# Side-chain substitutions in a minibinder against a Bacteroidales amidase domain protein

The target is an N-acetylmuramoyl-L-alanine amidase domain-containing protein from Bacteroidales.

Target sequence: MRKIDLIVLHCSATRTDRCYTEYDLITDHLRRGGSGAGYHYYIRKDGSIKSLRPVDKSGAHARGYNAHSIGVCYEGGLDTNGHSCDTRTTF

Starting binder sequence: DEDDSAEELSARIARLADRLAREHEAGEITEEEMDRILRRMLRYLRRLLRRLGDNLASFAFRLGRPLVVRIERSPDGRIVIRFEPRQ

Backbone model:
């Protein structure tokens, strides 16, 4: 069992008025040459939490941290004009 | 739950982190149990991050022993939640 002592939070860097499903995220990671989503969890705008990778498997989301962290991505991170904004969507 | 303050949400997250750390150090936690605890923590964390907005602040949680859990914005723009030994 791997040691876990860190949670790293990421955003999908998508506009708040865009739907970016867990399937879109997985597809984009595969297209970049990955083996699927590098995060363990994806938090949708509706507040639902999707599991993408088993907890005991190292992530592929943060170089230097993957072996001992949980990777979490939330949907959003850009406003309707494509600028970085308060990254929480309406839940 | 919807009326919980940032302090109350932090306390709920801290209690869950402490439970996770105790069970993880004991070597008896299953992946399913860890997933369950993490998902509950993430539900509260999502709400806490919503309340913090641009006023992000550090706060402490414990994992297996006195640990500090800090939420920080790294220089590359990521939000990092760190579990550090308590000083």
């Amino acid at each position: 069992m791997r040691k876990i002592d860190l949670i790293v939070l990421h955003c999908s860097a998508t506009r708040t008025d865009r739907c970016y499903t867990e399937y879109d995220l997985i597809t984009d990671h595969l297209r970049r040459g990955g083996s699927g989503a590098g995060y363990h969890y994806y938090i949708r705008k509706d507040g639902s939490i999707k599991s993408l990778r088993p907890v005991d498997k190292s992530g592929a989301h943060a170089r230097g941290y993957n072996a001992h962290s949980i990777g979490v991505c939330y949907e959003g991170g850009l406003d309707t004009n494509g600028h970085s904004c308060d990254t929480r969507t309406t839940f | 739950d919807e009326d919980d303050s940032a302090e109350e949400l932090s306390a709920r997250i801290a209690r869950l982190a402490d439970r996770l750390a105790r069970e993880h150090e004991a070597g008896e936690i299953t992946e399913e149990e860890m997933d369950r605890i993490l998902r509950r923590m993430l539900r509260y964390l999502r709400r806490l991050l919503r309340r913090l907005g641009d006023n992000l602040a550090s706060f402490a949680f414990r994992l297996g022993r006195p640990l500090v859990v800090r939420i920080e914005r790294s220089p590359d723009g990521r939000i990092v939640i760190r579990f550090e030994p308590r000083q």

None of these binders has been made or assayed, so all structures and effects on binding are predictions.

## The second helix and its surroundings

The first step gives the binder tyrosine in place of Leu42, alanine in place of Arg46 and leucine in place of Ile81, and is predicted to impair binding severely. In the starting design, Leu42 lies against the target's Tyr41, Ile49 and Val72, Arg46 reaches its Ile43, Gly47 and Phe91, and Ile81 pairs with its Ile7. The variant cannot be placed reliably, so crowding at 42 and lost packing at 46 are only possible causes.

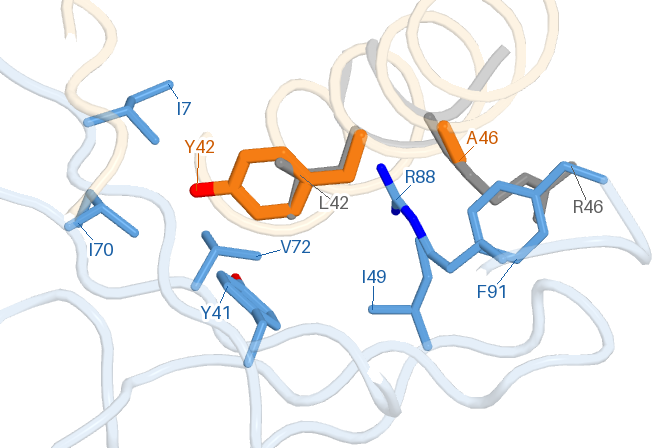
Tyrosine in place of Leu42 and alanine in place of Arg46 near target Tyr41, Val72 and Phe91, with old side chains gray, new ones orange and target residues blue. Only one of the repeated predictions is pictured each time, with dashes for its possible hydrogen bonds; some don't hold up in repeat predictions, and the text doesn't count them.

Phenylalanine in place of Asp35, leucine in place of Arg46 and tyrosine in place of Phe83 are expected to hurt greatly. They remove the side chains that hydrogen-bond to target Tyr41 and Gly47, and add a hydroxyl to a ring resting on target Leu6 and Ile7. No dependable structure emerges to show which change matters.

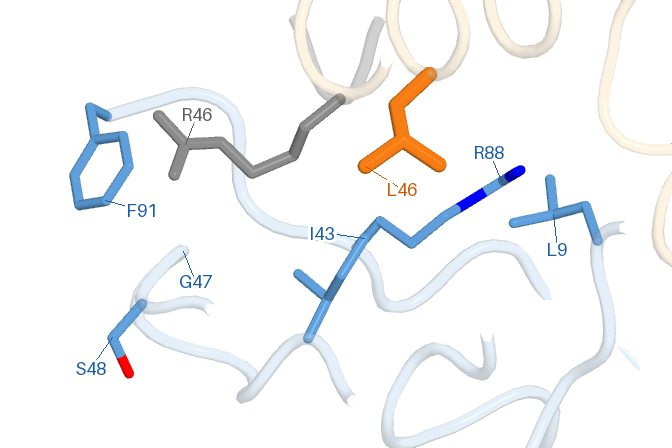
Leucine in place of Arg46, near target Ile43, Gly47 and Phe91.

Isoleucine in place of Leu42, leucine in place of Arg46 and threonine in place of Ser58 are predicted to improve binding greatly. Ile42 keeps the same partners, Leu46 gives up target Gly47 but still covers Ile43 and Phe91, and Thr58 grazes target Asp86. The binder shifts, bringing its His24 against target Lys3 and its Pro66 against target His10. Aliphatic side chains may suit the hydrophobic surface under this helix, although no substitution can be credited alone. This variant becomes the parent sequence, the basis for further substitutions and comparisons.

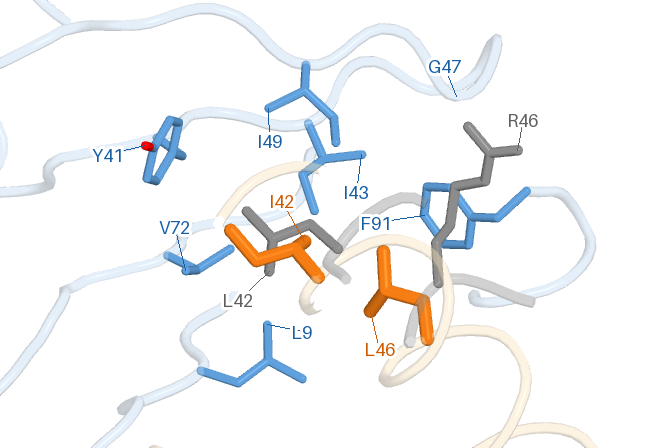
Isoleucine in place of Leu42 and leucine in place of Arg46, near target Tyr41, Ile43, Val72 and Phe91.

## The first strand and the helices

Next come isoleucine in place of Leu46, methionine in place of Val68 and asparagine in place of Ile71, which are expected to reduce affinity. Position 46 keeps its partners, but the binder moves. Position 68 leaves target Leu6 and Val8, and position 71 loses its backbone pairing with target Asp5 and its packing against Ile7. The strand changes therefore seem the likelier cause.

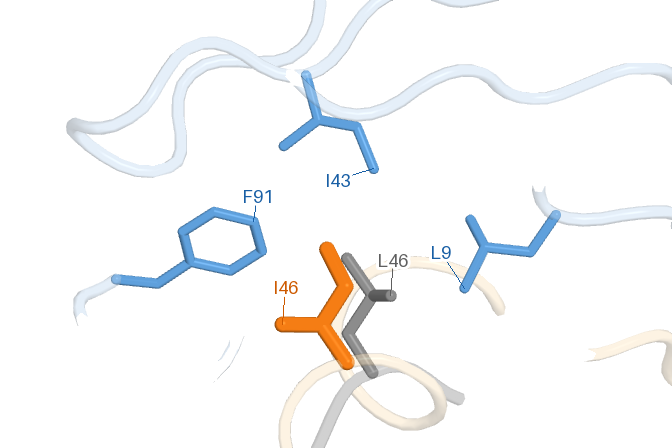
Isoleucine in place of Leu46, near target Leu9, Ile43 and Phe91.

Tyrosine in place of Asp35, isoleucine in place of Phe61 and glycine in place of Arg86 are predicted to impair binding sharply. Tyr35 rests against target Tyr41 and Ser51 without the aspartate's hydrogen bond. Ile61 retains target Tyr74 but loses Arg88, while Gly86 gives up most of the contact with target Ala62 and Tyr65. Any of these losses could contribute.

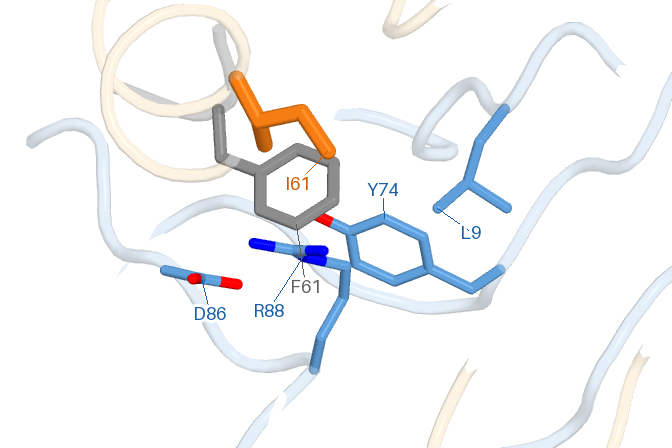
Isoleucine in place of Phe61, near target Tyr74 and Arg88.

With aspartate in place of Glu31, arginine in place of Val69 and glutamate in place of Arg86, the next step is expected to hurt. Glu31 hydrogen-bonds to the backbone of target Val55 and Asp56; the shorter aspartate loses these bonds yet stays near the negative charge of Asp56. As the binder shifts, position 69 stops pairing with target Ile7, and Glu86 finds no lasting partner.

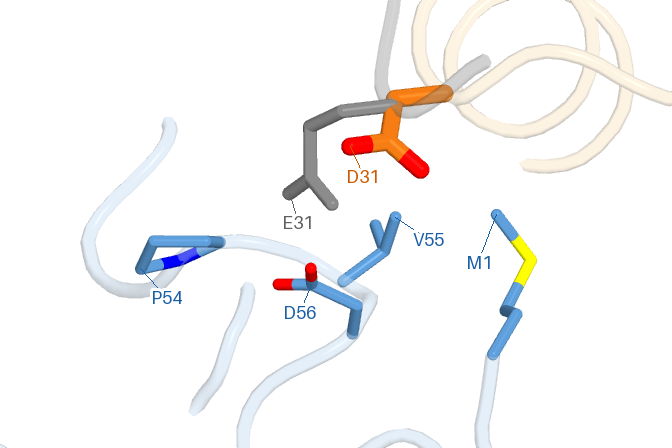
Aspartate in place of Glu31, near target Pro54, Val55 and Asp56.

Alanine in place of Thr58 is predicted to leave binding essentially unchanged. Either residue only brushes target Asp86, which suggests that the earlier gain owes more to positions 42 and 46. The parent sequence keeps threonine.

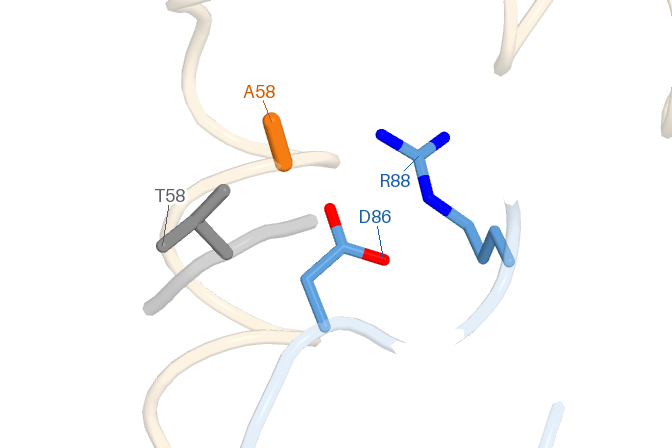
Alanine in place of Thr58, near target Asp86 and Arg88.

Isoleucine in place of Thr58, asparagine in place of Arg70 and glutamate in place of Arg86 are expected to reduce affinity. None of the new residues holds a contact, whereas Arg70 lies against target Leu6 and Arg86 against target Ala62 and Tyr65. Binder Ile71 also loses its pairing with target Asp5. Since position 58 has so little contact to lose, the arginine replacements are the more plausible cause.

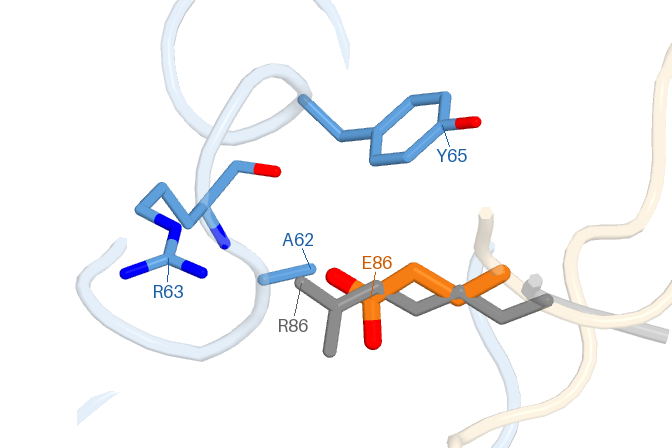
Glutamate in place of Arg86, near target Ala62, Arg63 and Tyr65.

Serine in place of Leu67 makes little difference to predicted binding. Position 67 loses both backbone pairing and packing with target Leu9, but the binder rearranges and Ile79, on its second strand, takes over both roles. That exchange may explain the even result. The substitution is not carried forward.

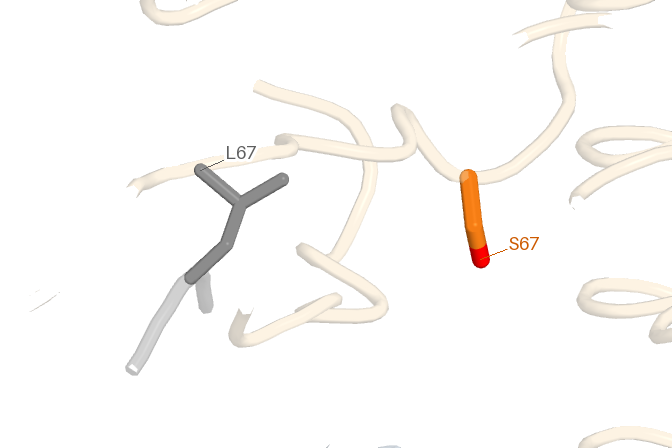
Serine in place of Leu67, with the old binder laid onto the new pose.

## Around target Tyr41 and beyond

Arginine in place of Leu38, valine in place of Arg47 and glycine in place of Arg86 are predicted to impair binding severely. The variant has no trustworthy modelled placement, so any explanation rests on the parent sequence. There Leu38 nestles among target Tyr41, Val55 and Ile70, where burying a charge would probably be costly. Arg47 has no stable contact to lose, though removing Arg86 may add to the effect.

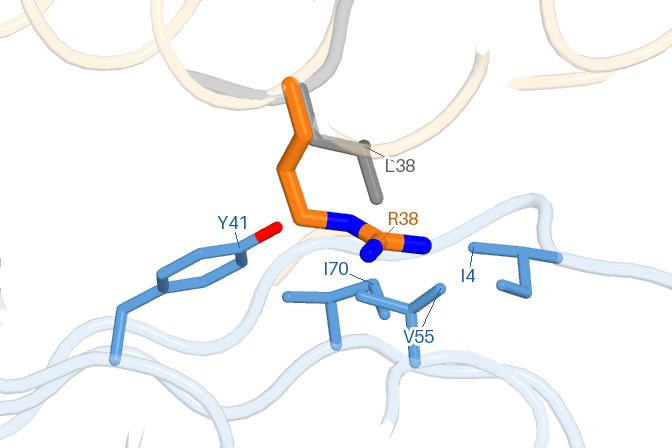
Arginine in place of Leu38, with the variant laid onto the earlier pose near target Ile4, Tyr41, Val55 and Ile70.

Glutamate in place of Asp35, on its own, is expected to reduce affinity greatly. The longer side chain hydrogen-bonds to target Ser51 and merely leans on Tyr41, the aspartate's bonding partner. Binder His24 also loses target Lys3, and binder Glu31 loses contacts with target Pro54 and Asp56. Because the charge is unchanged, the exact reach of aspartate appears to be what matters.

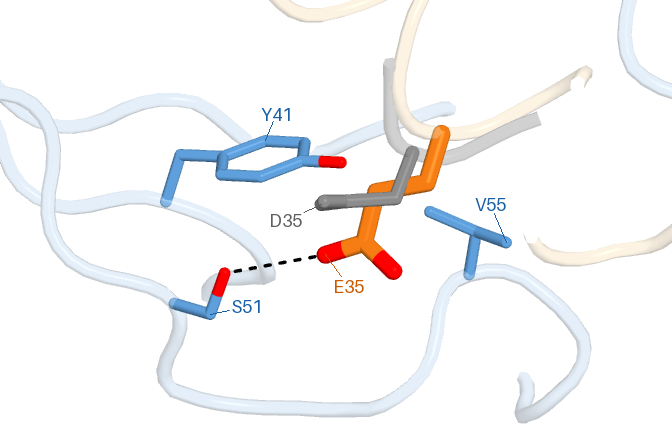
Glutamate in place of Asp35, near target Tyr41, Ser51 and Val55.

Asparagine in place of Asp35, alanine in place of Leu49 and methionine in place of Arg70 are expected to hurt badly. In a shifted complex, Asn35 only skims target Tyr41, Ala49 loses a light touch on target Leu9, and Met70 leaves target Leu6. Asparagine is about the size of aspartate, so charge may also matter at 35, although this step does not isolate it.

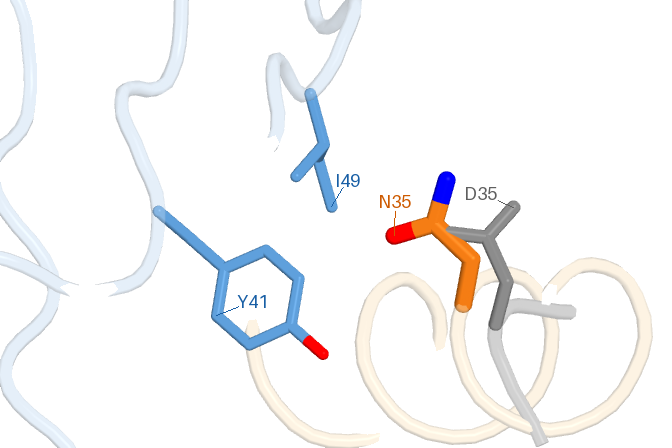
Asparagine in place of Asp35, near target Tyr41 and Ile49, with the old binder laid onto the new pose.

## The target's C-terminal loop

Aspartate in place of both Arg50 and Phe61, with tyrosine in place of Val69, is predicted to impair binding greatly. Asp50 forms a salt bridge with target Arg88, but position 61 trades its packing against target Tyr74 and Arg88 for Ser84. Position 69 now pairs with target Leu9 instead of Ile7, and the displaced binder's His24 leaves target Met1 and Lys3. The new ion pair apparently cannot offset so much rearrangement.

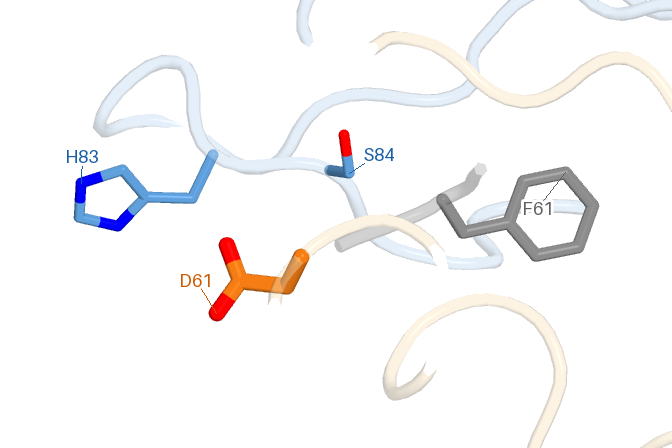
Aspartate in place of Phe61, near target His83 and Ser84, with the old binder laid onto the new pose.

Isoleucine in place of Asp54 is expected to enhance affinity. The aspartate sits close to target Asp86, so a neutral residue plausibly relieves repulsion. The backbone of Ile54 hydrogen-bonds to target Arg88, binder Asn55 settles against target Asp86, and binder Leu45 and Leu56 reach target Leu9. This variant is the new parent sequence.

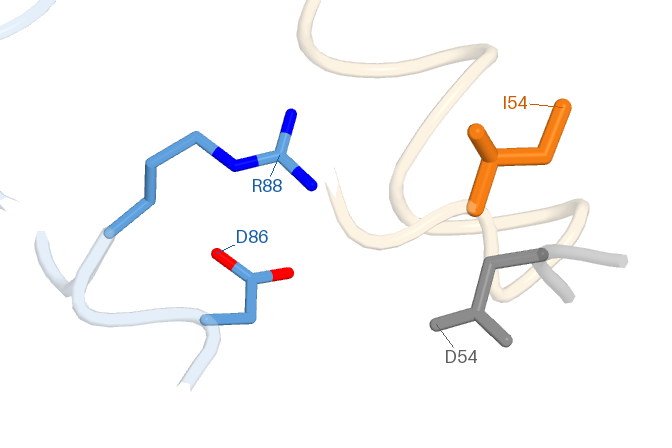
Isoleucine in place of Asp54, near target Asp86 and Arg88.

Valine in place of Phe61, phenylalanine in place of Ile71 and alanine in place of Arg86 are together expected to help. Phe61 by now lies against target Ala13, Leu78 and Ser84, and valine exchanges Ala13 for Gly77. Phe71 keeps the pairing with target Asp5 and gains packing against Ile7, while Ala86 meets target Tyr65. Their contributions cannot be separated, and all three enter the parent sequence, even though Ile54 loses its backbone bond.

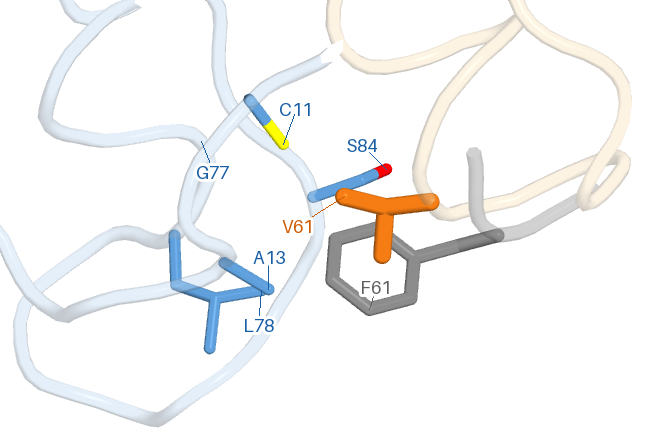
Valine in place of Phe61, near target Gly77, Leu78 and Ser84.

Valine in place of Ile54 is predicted to be neutral. Both make only glancing contact with target Asp86 and Arg88, consistent with the idea that removing the negative charge matters more than the precise shape. Isoleucine stays.

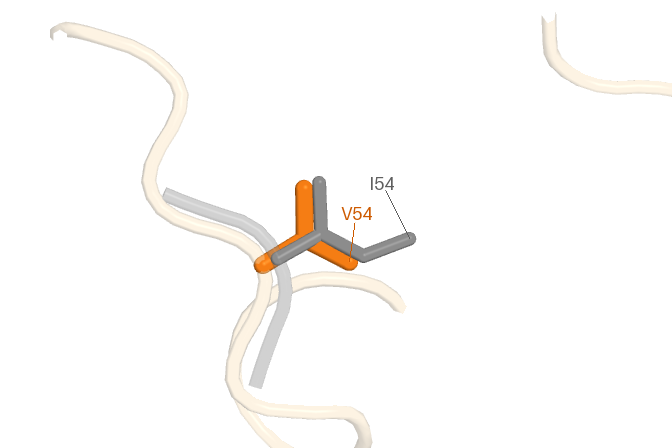
Valine in place of Ile54 in the binder's loop.

## The edge near target Met1 and Asp56

Lysine in place of both Glu31 and Arg70, with valine in place of Phe71, is expected to reduce affinity. Lys31 removes the like-charge pairing with target Asp56 but loses packing against target Pro54 and Val55 and the hydrogen bond to the latter's backbone. Lys70 still meets target Leu6, whereas Val71 loses both the strand pairing and target Ile7. These losses seem to outweigh any electrostatic benefit.

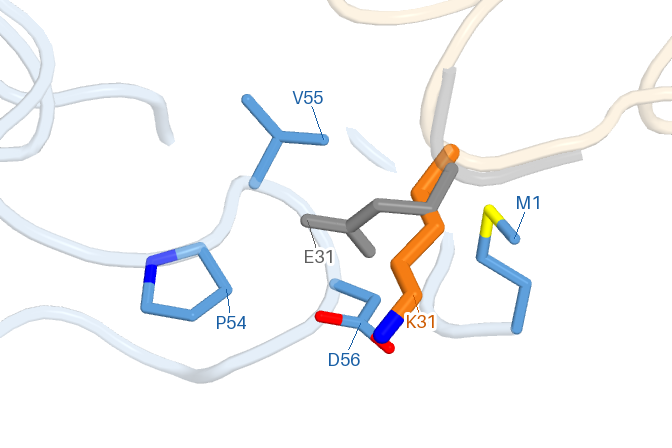
Lysine in place of Glu31, near target Pro54, Val55 and Asp56.

Methionine in place of Ile29 leaves expected affinity about the same. Position 29 loses target Met1, but small adjustments may compensate, including a hydrogen bond from binder Asp35 to target Ser51. The parent sequence is retained.

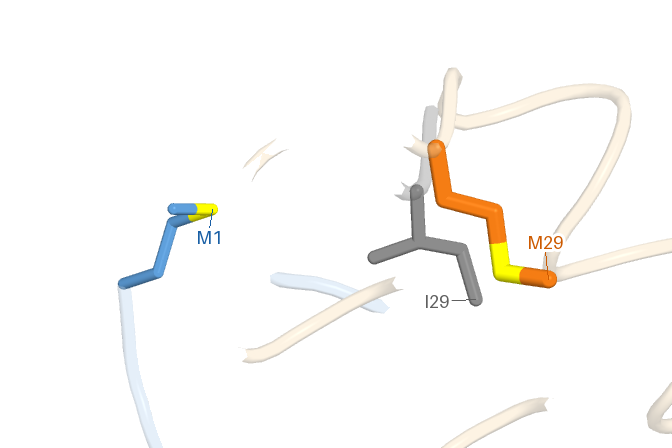
Methionine in place of Ile29, near target Met1.

## The interface as a whole

The best design in the series carries Ile42, Leu46, Ile54, Thr58, Val61, Phe71 and Ala86, a combination predicted to improve binding greatly over the start.

Final binder sequence: DEDDSAEELSARIARLADRLAREHEAGEITEEEMDRILRRMIRYLLRLLRRLGINLATFAVRLGRPLVVRFERSPDGRIVIRFEPAQ

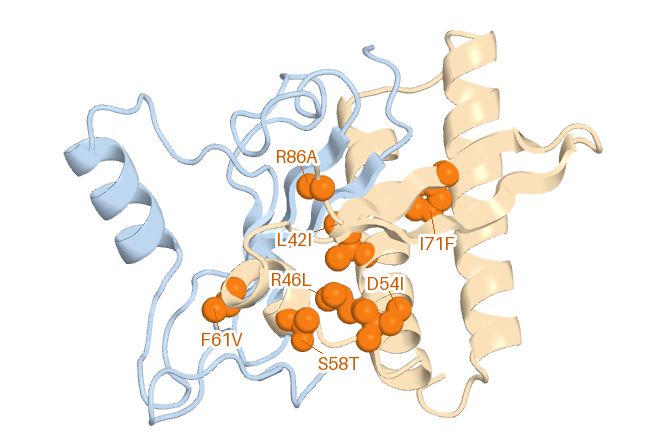
The final complex, with the target pale blue, the binder pale orange and side chains that differ from the start as orange spheres.

The predictions favor a binder helix that lays hydrophobic side chains across the target's strands: Leu38 against target Tyr41, Val55 and Ile70, Ile42 against Tyr41 and Val72, and Leu46 against Ile43 and Phe91. Polar residues of the proper length border this patch. The clearest case is binder Asp35, hydrogen-bonded to target Tyr41, since every variant replacing it fares much worse. Binder Glu31, which reaches the backbone of target Val55, also appears preferred, though the evidence comes from combined substitutions.

They also favor a binder strand whose positions 67, 69 and 71 pair with target Leu9, Ile7 and Asp5, supported by hydrophobic side chains at 68, 69 and 71. Near the target's C-terminal loop, they prefer an uncharged residue at binder position 54 and probably a nonpolar one at 61. Positions 29, 58 and 67 tolerate the single substitutions tried. The changes to avoid are replacing Asp35, setting a negative charge beside target Asp86 and, less certainly, putting a charge at 38 or 61 or a polar side chain at 69 or 71.